Target, a response regulator receiver from Hyphomicrobiales: MRIGVDTSRTDNKRVFVVSGDEVTSAILTFMLTDGNETHELRDIEAAFEKGAEWKPDLLLVDAALVKAQGLSVLQDIAYRLPGAKVAIVVEEKDSGDAKTWVGAGAHAIIAHPLTIEAVRRQTDILLGRLSTKPKVQLFPRIPRTGSGV

Starting minibinder, 92 residues: NKEEYIEELEEMLEELEDFDEKTSKKPDGKDNPKYRKHRRRFRLAARRFKKLLRKAKKNVSKVSERKLKTLLALGEVVMHPAKEFEEVIEEQ

Backbone model:
Amino acid sequence: MRIGVDTSRTDNKRVFVVSGDEVTSAILTFMLTDGNETHELRDIEAAFEKGAEWKPDLLLVDAALVKAQGLSVLQDIAYRLPGAKVAIVVEEKDSGDAKTWVGAGAHAIIAHPLTIEAVRRQTDILLGRLSTKPKVQLFPRIPRTGSGV
Amino acid sequence: NKEEYIEELEEMLEELEDFDEKTSKKPDGKDNPKYRKHRRRFRLAARRFKKLLRKAKKNVSKVSERKLKTLLALGEVVMHPAKEFEEVIEEQ
Repeated sequence: MRIGVDTSRTDNKRVFVVSGDEVTSAILTFMLTDGNETHELRDIEAAFEKGAEWKPDLLLVDAALVKAQGLSVLQDIAYRLPGAKVAIVVEEKDSGDAKTWVGAGAHAIIAHPLTIEAVRRQTDILLGRLSTKPKVQLFPRIPRTGSGV
Repeated sequence: NKEEYIEELEEMLEELEDFDEKTSKKPDGKDNPKYRKHRRRFRLAARRFKKLLRKAKKNVSKVSERKLKTLLALGEVVMHPAKEFEEVIEEQ
């Protein structure tokens, strides 16, 4: 499986961008709309309502919403949107809470600063797309420093 | 301070608008479907950036410095794919 533009049409997954901050929604949507079906939603309730019609494969949830509702929201997402992966988007070093959120049901943390590479890589991992195991092409052993296999 | 962030955002908007004008005048790239796709994505995002900047300027007292900084990051992200855009043109 190659990562890149060649495979975008065969598994167009649904990604909910859940944030009350228009700028965060705009950044994430711009990064992900090529190759995914993205939906911007202002809060968790809207995500539940939309998800009842159209099941999401992944939710990117702004940390501010998780803080406002408490950790039980992650359990509510798992119950009401079964099978969906959840990444929490953190603007600063709310990283002190990252283990707590993962322990409560989050599948990943995406931290600012948001880069296309980091957001797309994390999304592809969660959606089961990222497989960069070398194909049986005997030459492409490229030095790696953590940005791809 | 908010005034410095607004100035940076205005400069970013100028860069986005300059790139939009630059890519509208490249005659050989107009018939490439990949070029048109990338240009459309860029223009939609740049227009959204401009709208968000205008909204922030009208309500400066209510807008946090954090939000202005995040809006600057949006502009930087929009300009980053502009490079991919140019690469598509050059591969013709």

The site centres on a hydrophobic helical surface of the target, formed by V23, A26, I27, F30 and M31, with I116 alongside. Acidic D21, E22, D34, E40 and E91 and basic R120 border it. The binder meets this site with helices 2 and 3. All structures and binding effects described here are computed, and none is measured. Replacements are always in the binder, and each mutant is compared with the parent sequence, the best design up to that point.

R48->K + L74->N alters two residues touching target A26; R48 also pairs with target E40, and L74 contacts target I27. Scoring suggests poorer binding. The binder shifts, with K48 keeping the salt bridge and N74 losing A26. A polar amide may suit this hydrophobic surface poorly, although the two effects are not separated.

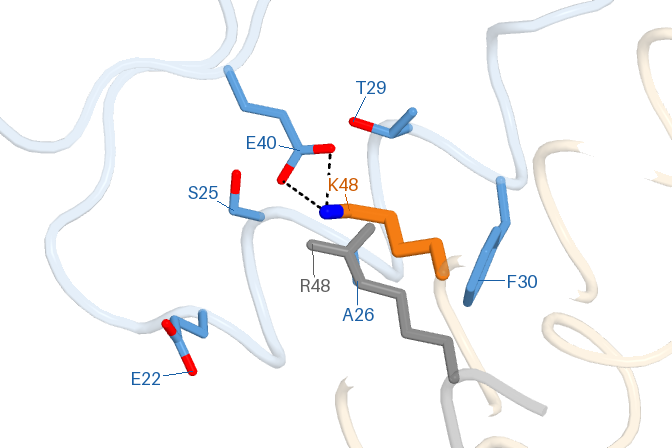
R48->K near target A26, F30 and E40, with the old side chain gray, the new one orange and target residues blue. Dashes in these pictures mark polar contacts in a single prediction; only those that persist from model to model count as bonds in the text.

L71->W + L74->I replaces leucines lying against target V23, A26 and I27. The mutant is predicted to bind far more weakly. No reliable bound arrangement emerges, perhaps because the bulky indole or the branched isoleucine disturbs the fit of helix 3.

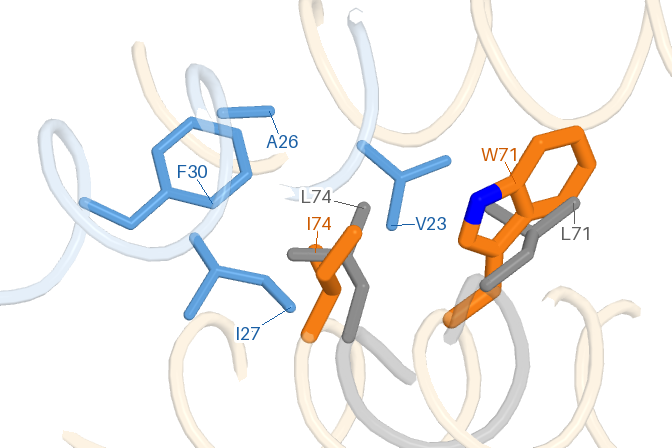
L71->W + L74->I beside target V23, A26, I27 and F30.

R48->K + L52->I changes the partner of target E40 and a leucine resting on target E22 and V23. Predicted binding drops sharply. The binder moves, I52 meets target A26, I27 and F30, and the salt bridges to target E40 and D34 disappear, which may explain the loss.

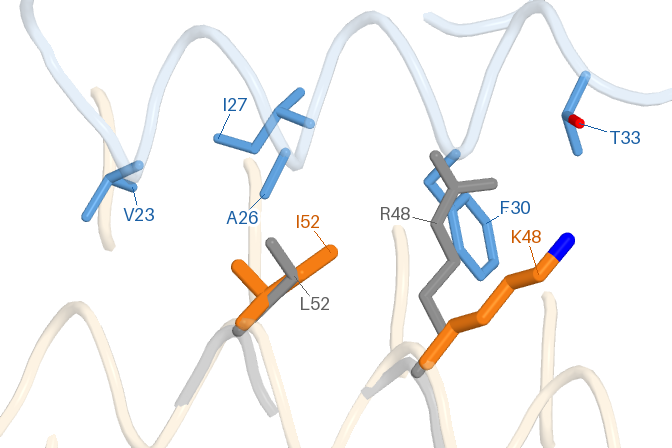
R48->K + L52->I near target A26, I27 and F30, with the old binder overlaid on the new pose.

L74->M + P81->M affects helix 3, where L74 touches target A26 and I27, and P81 touches target F30 and I116. The modelled interaction is weaker than that of the parent sequence. M74 adds F30, but M81 loses I116 and binder R41 loses its hydrogen bond to the F30 backbone. Flexible methionines may fit less precisely.

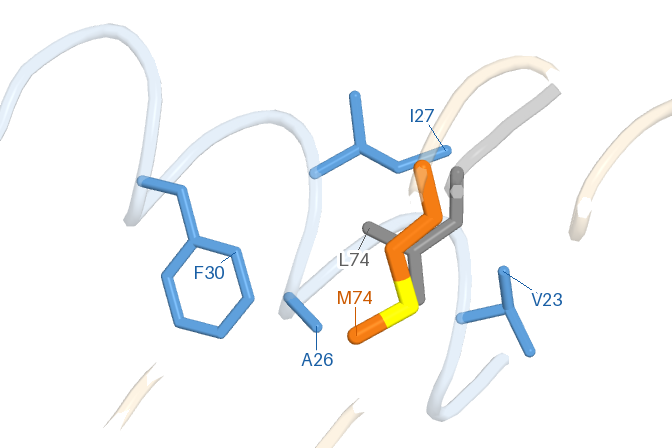
L74->M among target V23, A26, I27 and F30.

K37->V + L71->E replaces a lysine paired with target D34 and a leucine on target V23. Scoring suggests much poorer binding. The binder cannot be placed with confidence, possibly because E71 brings negative charge to a hydrophobic patch with acidic neighbours.

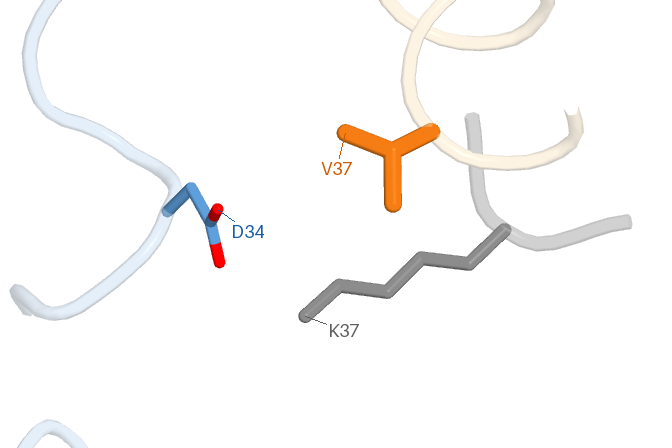
K37->V near target D34, with the mutant overlaid on the earlier pose.

R41->Y replaces a helix 2 arginine that touches target F30 and D34, hydrogen-bonds to the F30 backbone and lies near the like charge of target R120. It is predicted to weaken binding greatly. Y41 keeps the hydrogen bond and contacts target F30 and T33, so the contacts do not readily explain so large a loss.

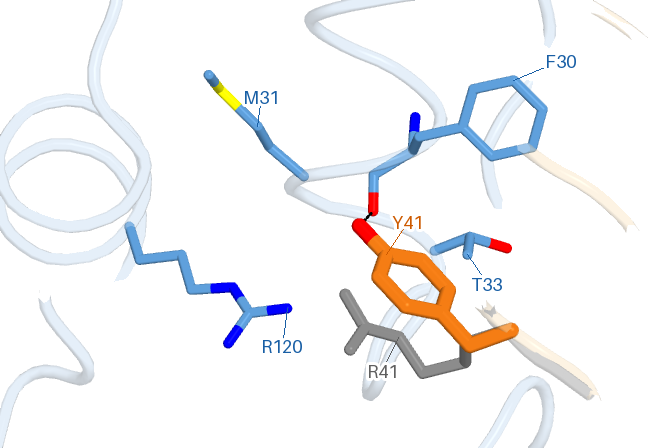
R41->Y near target F30, T33 and R120, with the old binder overlaid on the new pose.

K37->A + L71->Q again changes the partners of target D34 and V23. Predicted binding stays about level, and the parent sequence is retained. A37 has no lasting contact, while Q71 still rests on V23. The salt bridge appears dispensable, and position 71 seems to tolerate a neutral polar side chain.

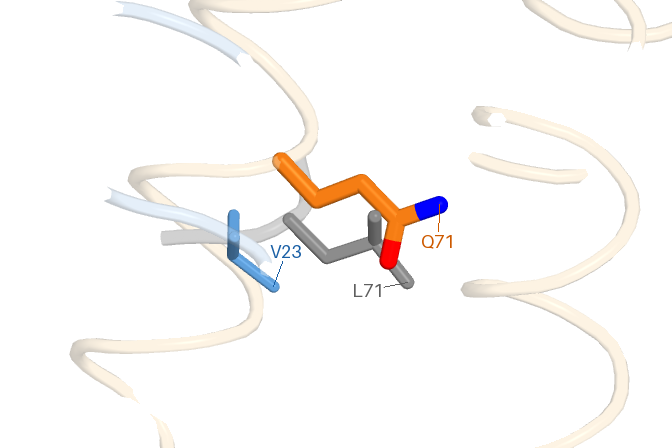
L71->Q beside target V23.

T70->A + L74->I alters helix 3 residues covering target V23, A26 and I27. The computed interaction is far weaker than that of the parent sequence. In a shifted pose both residues touch I27, I74 reaches target F30, and binder K37 and R41 lose their polar links to the target. Altered packing may displace both helices.

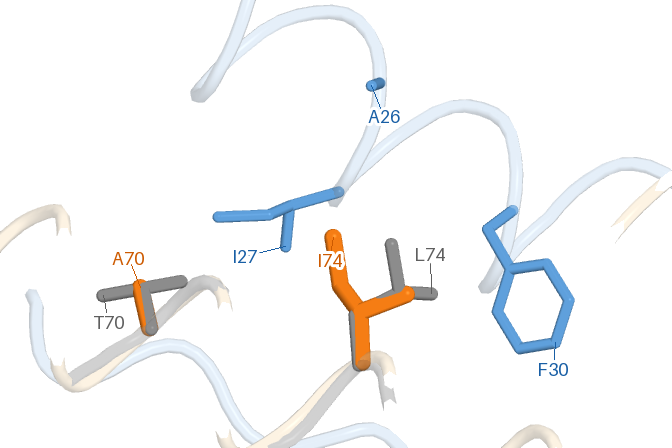
T70->A + L74->I near target A26, I27 and F30, with the old binder overlaid on the new pose.

R48->E + K55->Q replaces the helix 2 residues paired with target E40 and E22. Scoring suggests far poorer binding. Both salt bridges vanish as the binder moves, leaving E48 on target F30 and Q55 on target A26. The acidic border probably favors positive charge here.

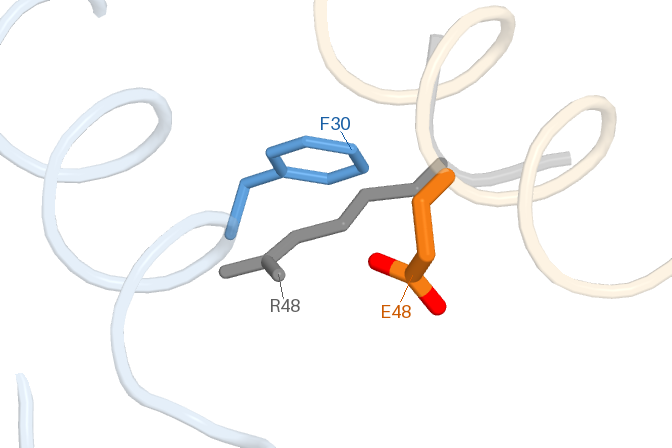
R48->E beside target F30, with the old binder overlaid on the new pose.

L52->W + H80->W changes a leucine on target E22 and V23 and a histidine that grazes target I116. The pair is predicted to weaken binding severely. No dependable complex is obtained; one or both large rings may be hard to accommodate.

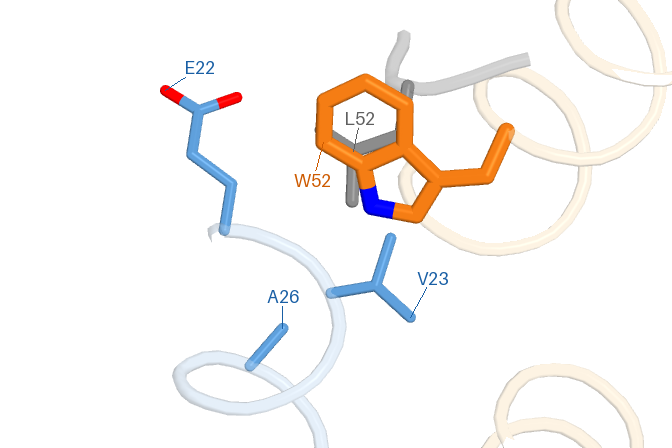
L52->W near target E22, V23 and A26.

A45->F + L52->R modifies helix 2 where it meets target F30, E22 and V23. Expected binding is roughly unchanged, and neither replacement is kept. The binder shifts, F45 spreads across target A26, T29 and F30, and R52 takes over the E22 salt bridge from binder K55. Gains and losses may cancel.

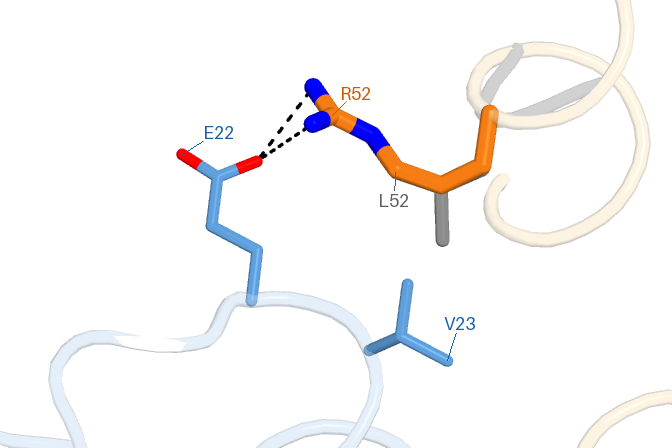
L52->R beside target E22 and V23, with the old binder overlaid on the new pose.

A45->L alone enlarges the alanine facing target F30. The modelled interaction is much weaker. L45 still touches F30, but binder R41 stops packing there and binder L52 leaves target V23. Because phenylalanine is tolerated alongside R52, shape or context probably matters more than size alone.

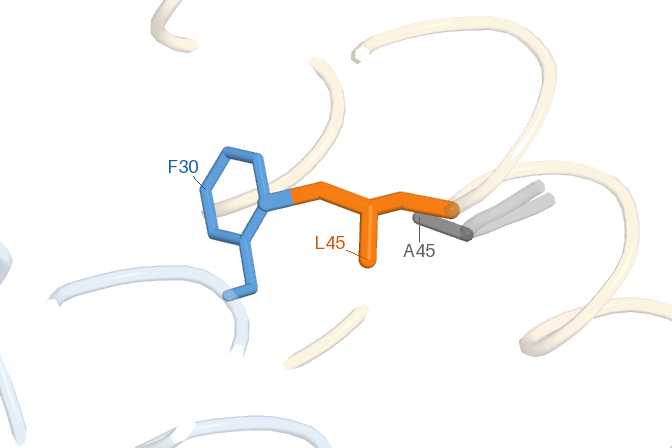
A45->L beside target F30.

R41->L + T70->L replaces the arginine near target F30, D34 and R120 and a threonine on target V23. Scoring suggests better binding, and this mutant becomes the parent sequence. In the adjusted pose L41 has no persistent contact, L70 spans target V23 and I27, and binder R66 gains a salt bridge to target D21. Broader hydrophobic packing, less repulsion from R120, or both may contribute.

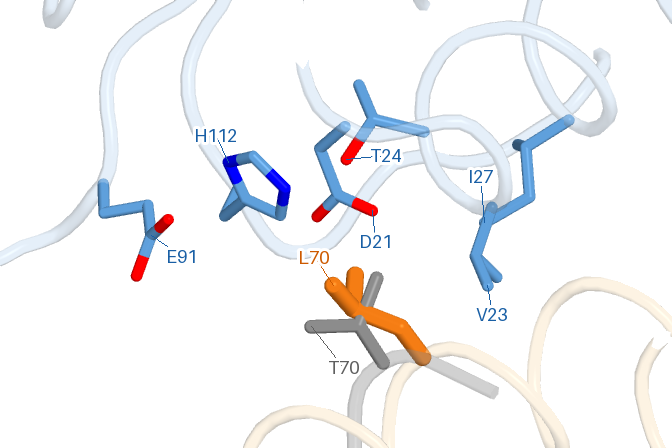
T70->L near target D21, V23, T24 and I27.

E7->A changes a helix 1 residue with no stable target contact. It is predicted to leave binding about the same and is not retained. A7 likewise stays clear of the target, consistent with a position outside the interface.

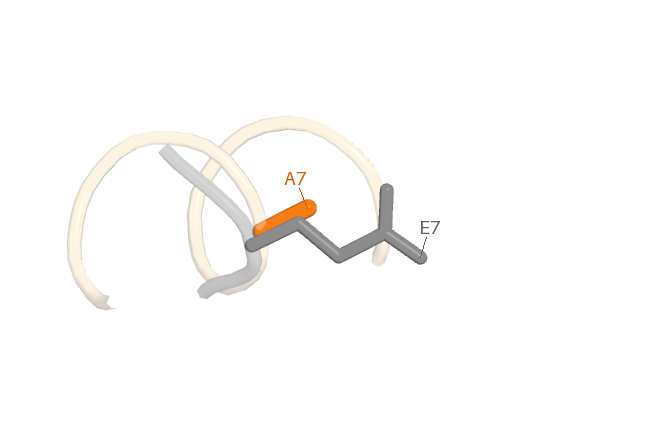
E7->A, with no target residue close enough to draw.

A73->T replaces a helix 3 alanine that only brushes target I27. Predicted binding goes up, and the replacement is carried forward. T73 now packs against I27, and binder V77 gains contact with target I116. The slightly larger side chain probably fills space left open by alanine.

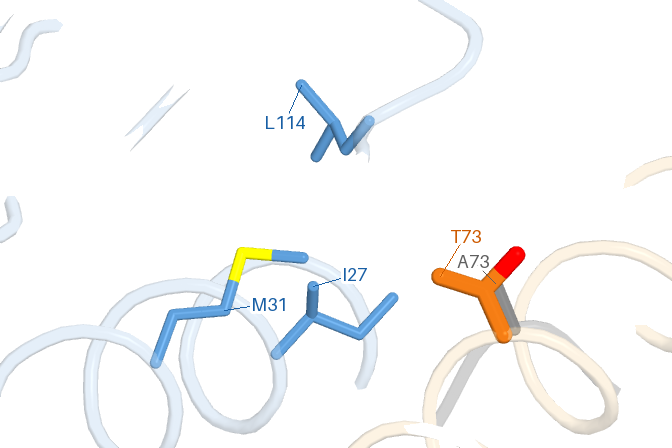
A73->T near target I27, M31 and L114.

E10->D + P81->H alters residues in helices 1 and 3, neither in steady contact with the target in the current parent sequence. The computed interaction is stronger, and both replacements are kept. H81 hydrogen-bonds to the backbone of target F30, and binder L44 now rests on F30. Histidine can donate a hydrogen bond, unlike proline, and is a plausible contributor since D10 makes no contact, but neither is tested alone.

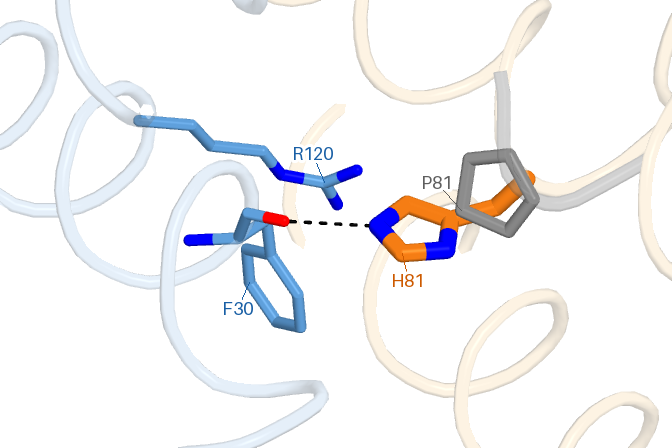
P81->H near target F30 and R120.

L44->T + R66->I changes a leucine on target F30 and an arginine bridging target D21 and E91. Scoring suggests essentially unchanged binding, so the parent sequence stands. T44 maintains the F30 contact, whereas I66 disengages. The lost salt bridges may contribute little, as is common for charges exposed to water.

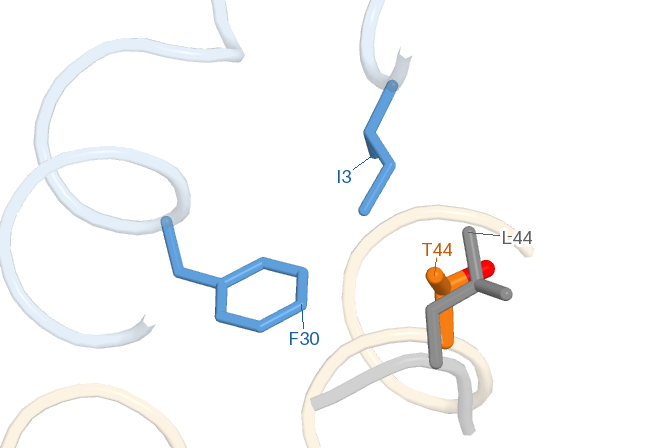
L44->T near target I3 and F30.

The best design carries E10->D + R41->L + T70->L + A73->T + P81->H. It is predicted to bind far better than the starting design, with a confidently modelled interface.

Final sequence: NKEEYIEELDEMLEELEDFDEKTSKKPDGKDNPKYRKHRRLFRLAARRFKKLLRKAKKNVSKVSERKLKLLLTLGEVVMHHAKEFEEVIEEQ

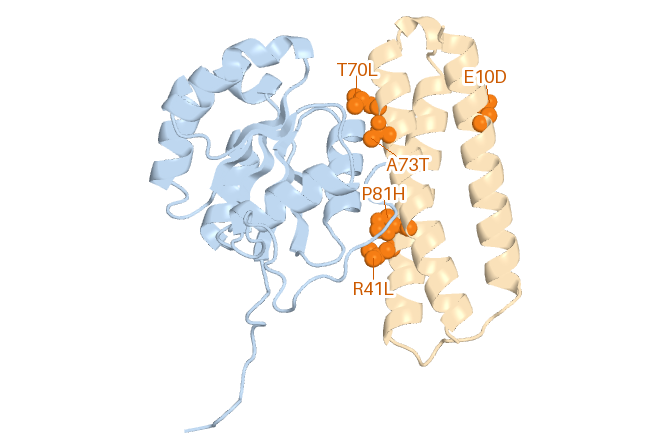
The final complex, with the target pale blue, the binder pale orange and side chains that differ from the start as orange spheres.

The predictions favor a largely hydrophobic helix 3 face, with binder L70, L71, T73, L74 and V77 covering target V23, A26, I27, F30, M31 and I116. Leucine is best retained at 74, since every mutant replacing it fares worse, though always alongside another replacement. Around target F30, the favored combination has binder H81 as a backbone hydrogen-bond partner, a small A45, and leucine or threonine at 44, with an uncharged L41 nearby. Binder L52 covers target E22 and V23, while basic R48 and K55 complement target E40 and E22; the charges at binder 37 and 66 appear less important.

The predictions disfavor tyrosine at binder 41 and leucine at 45. Paired replacements argue more tentatively against acidic residues at 48 or 71, lysine at 48, isoleucine at 52, methionine at 81, and tryptophan at 52, 71 or 80.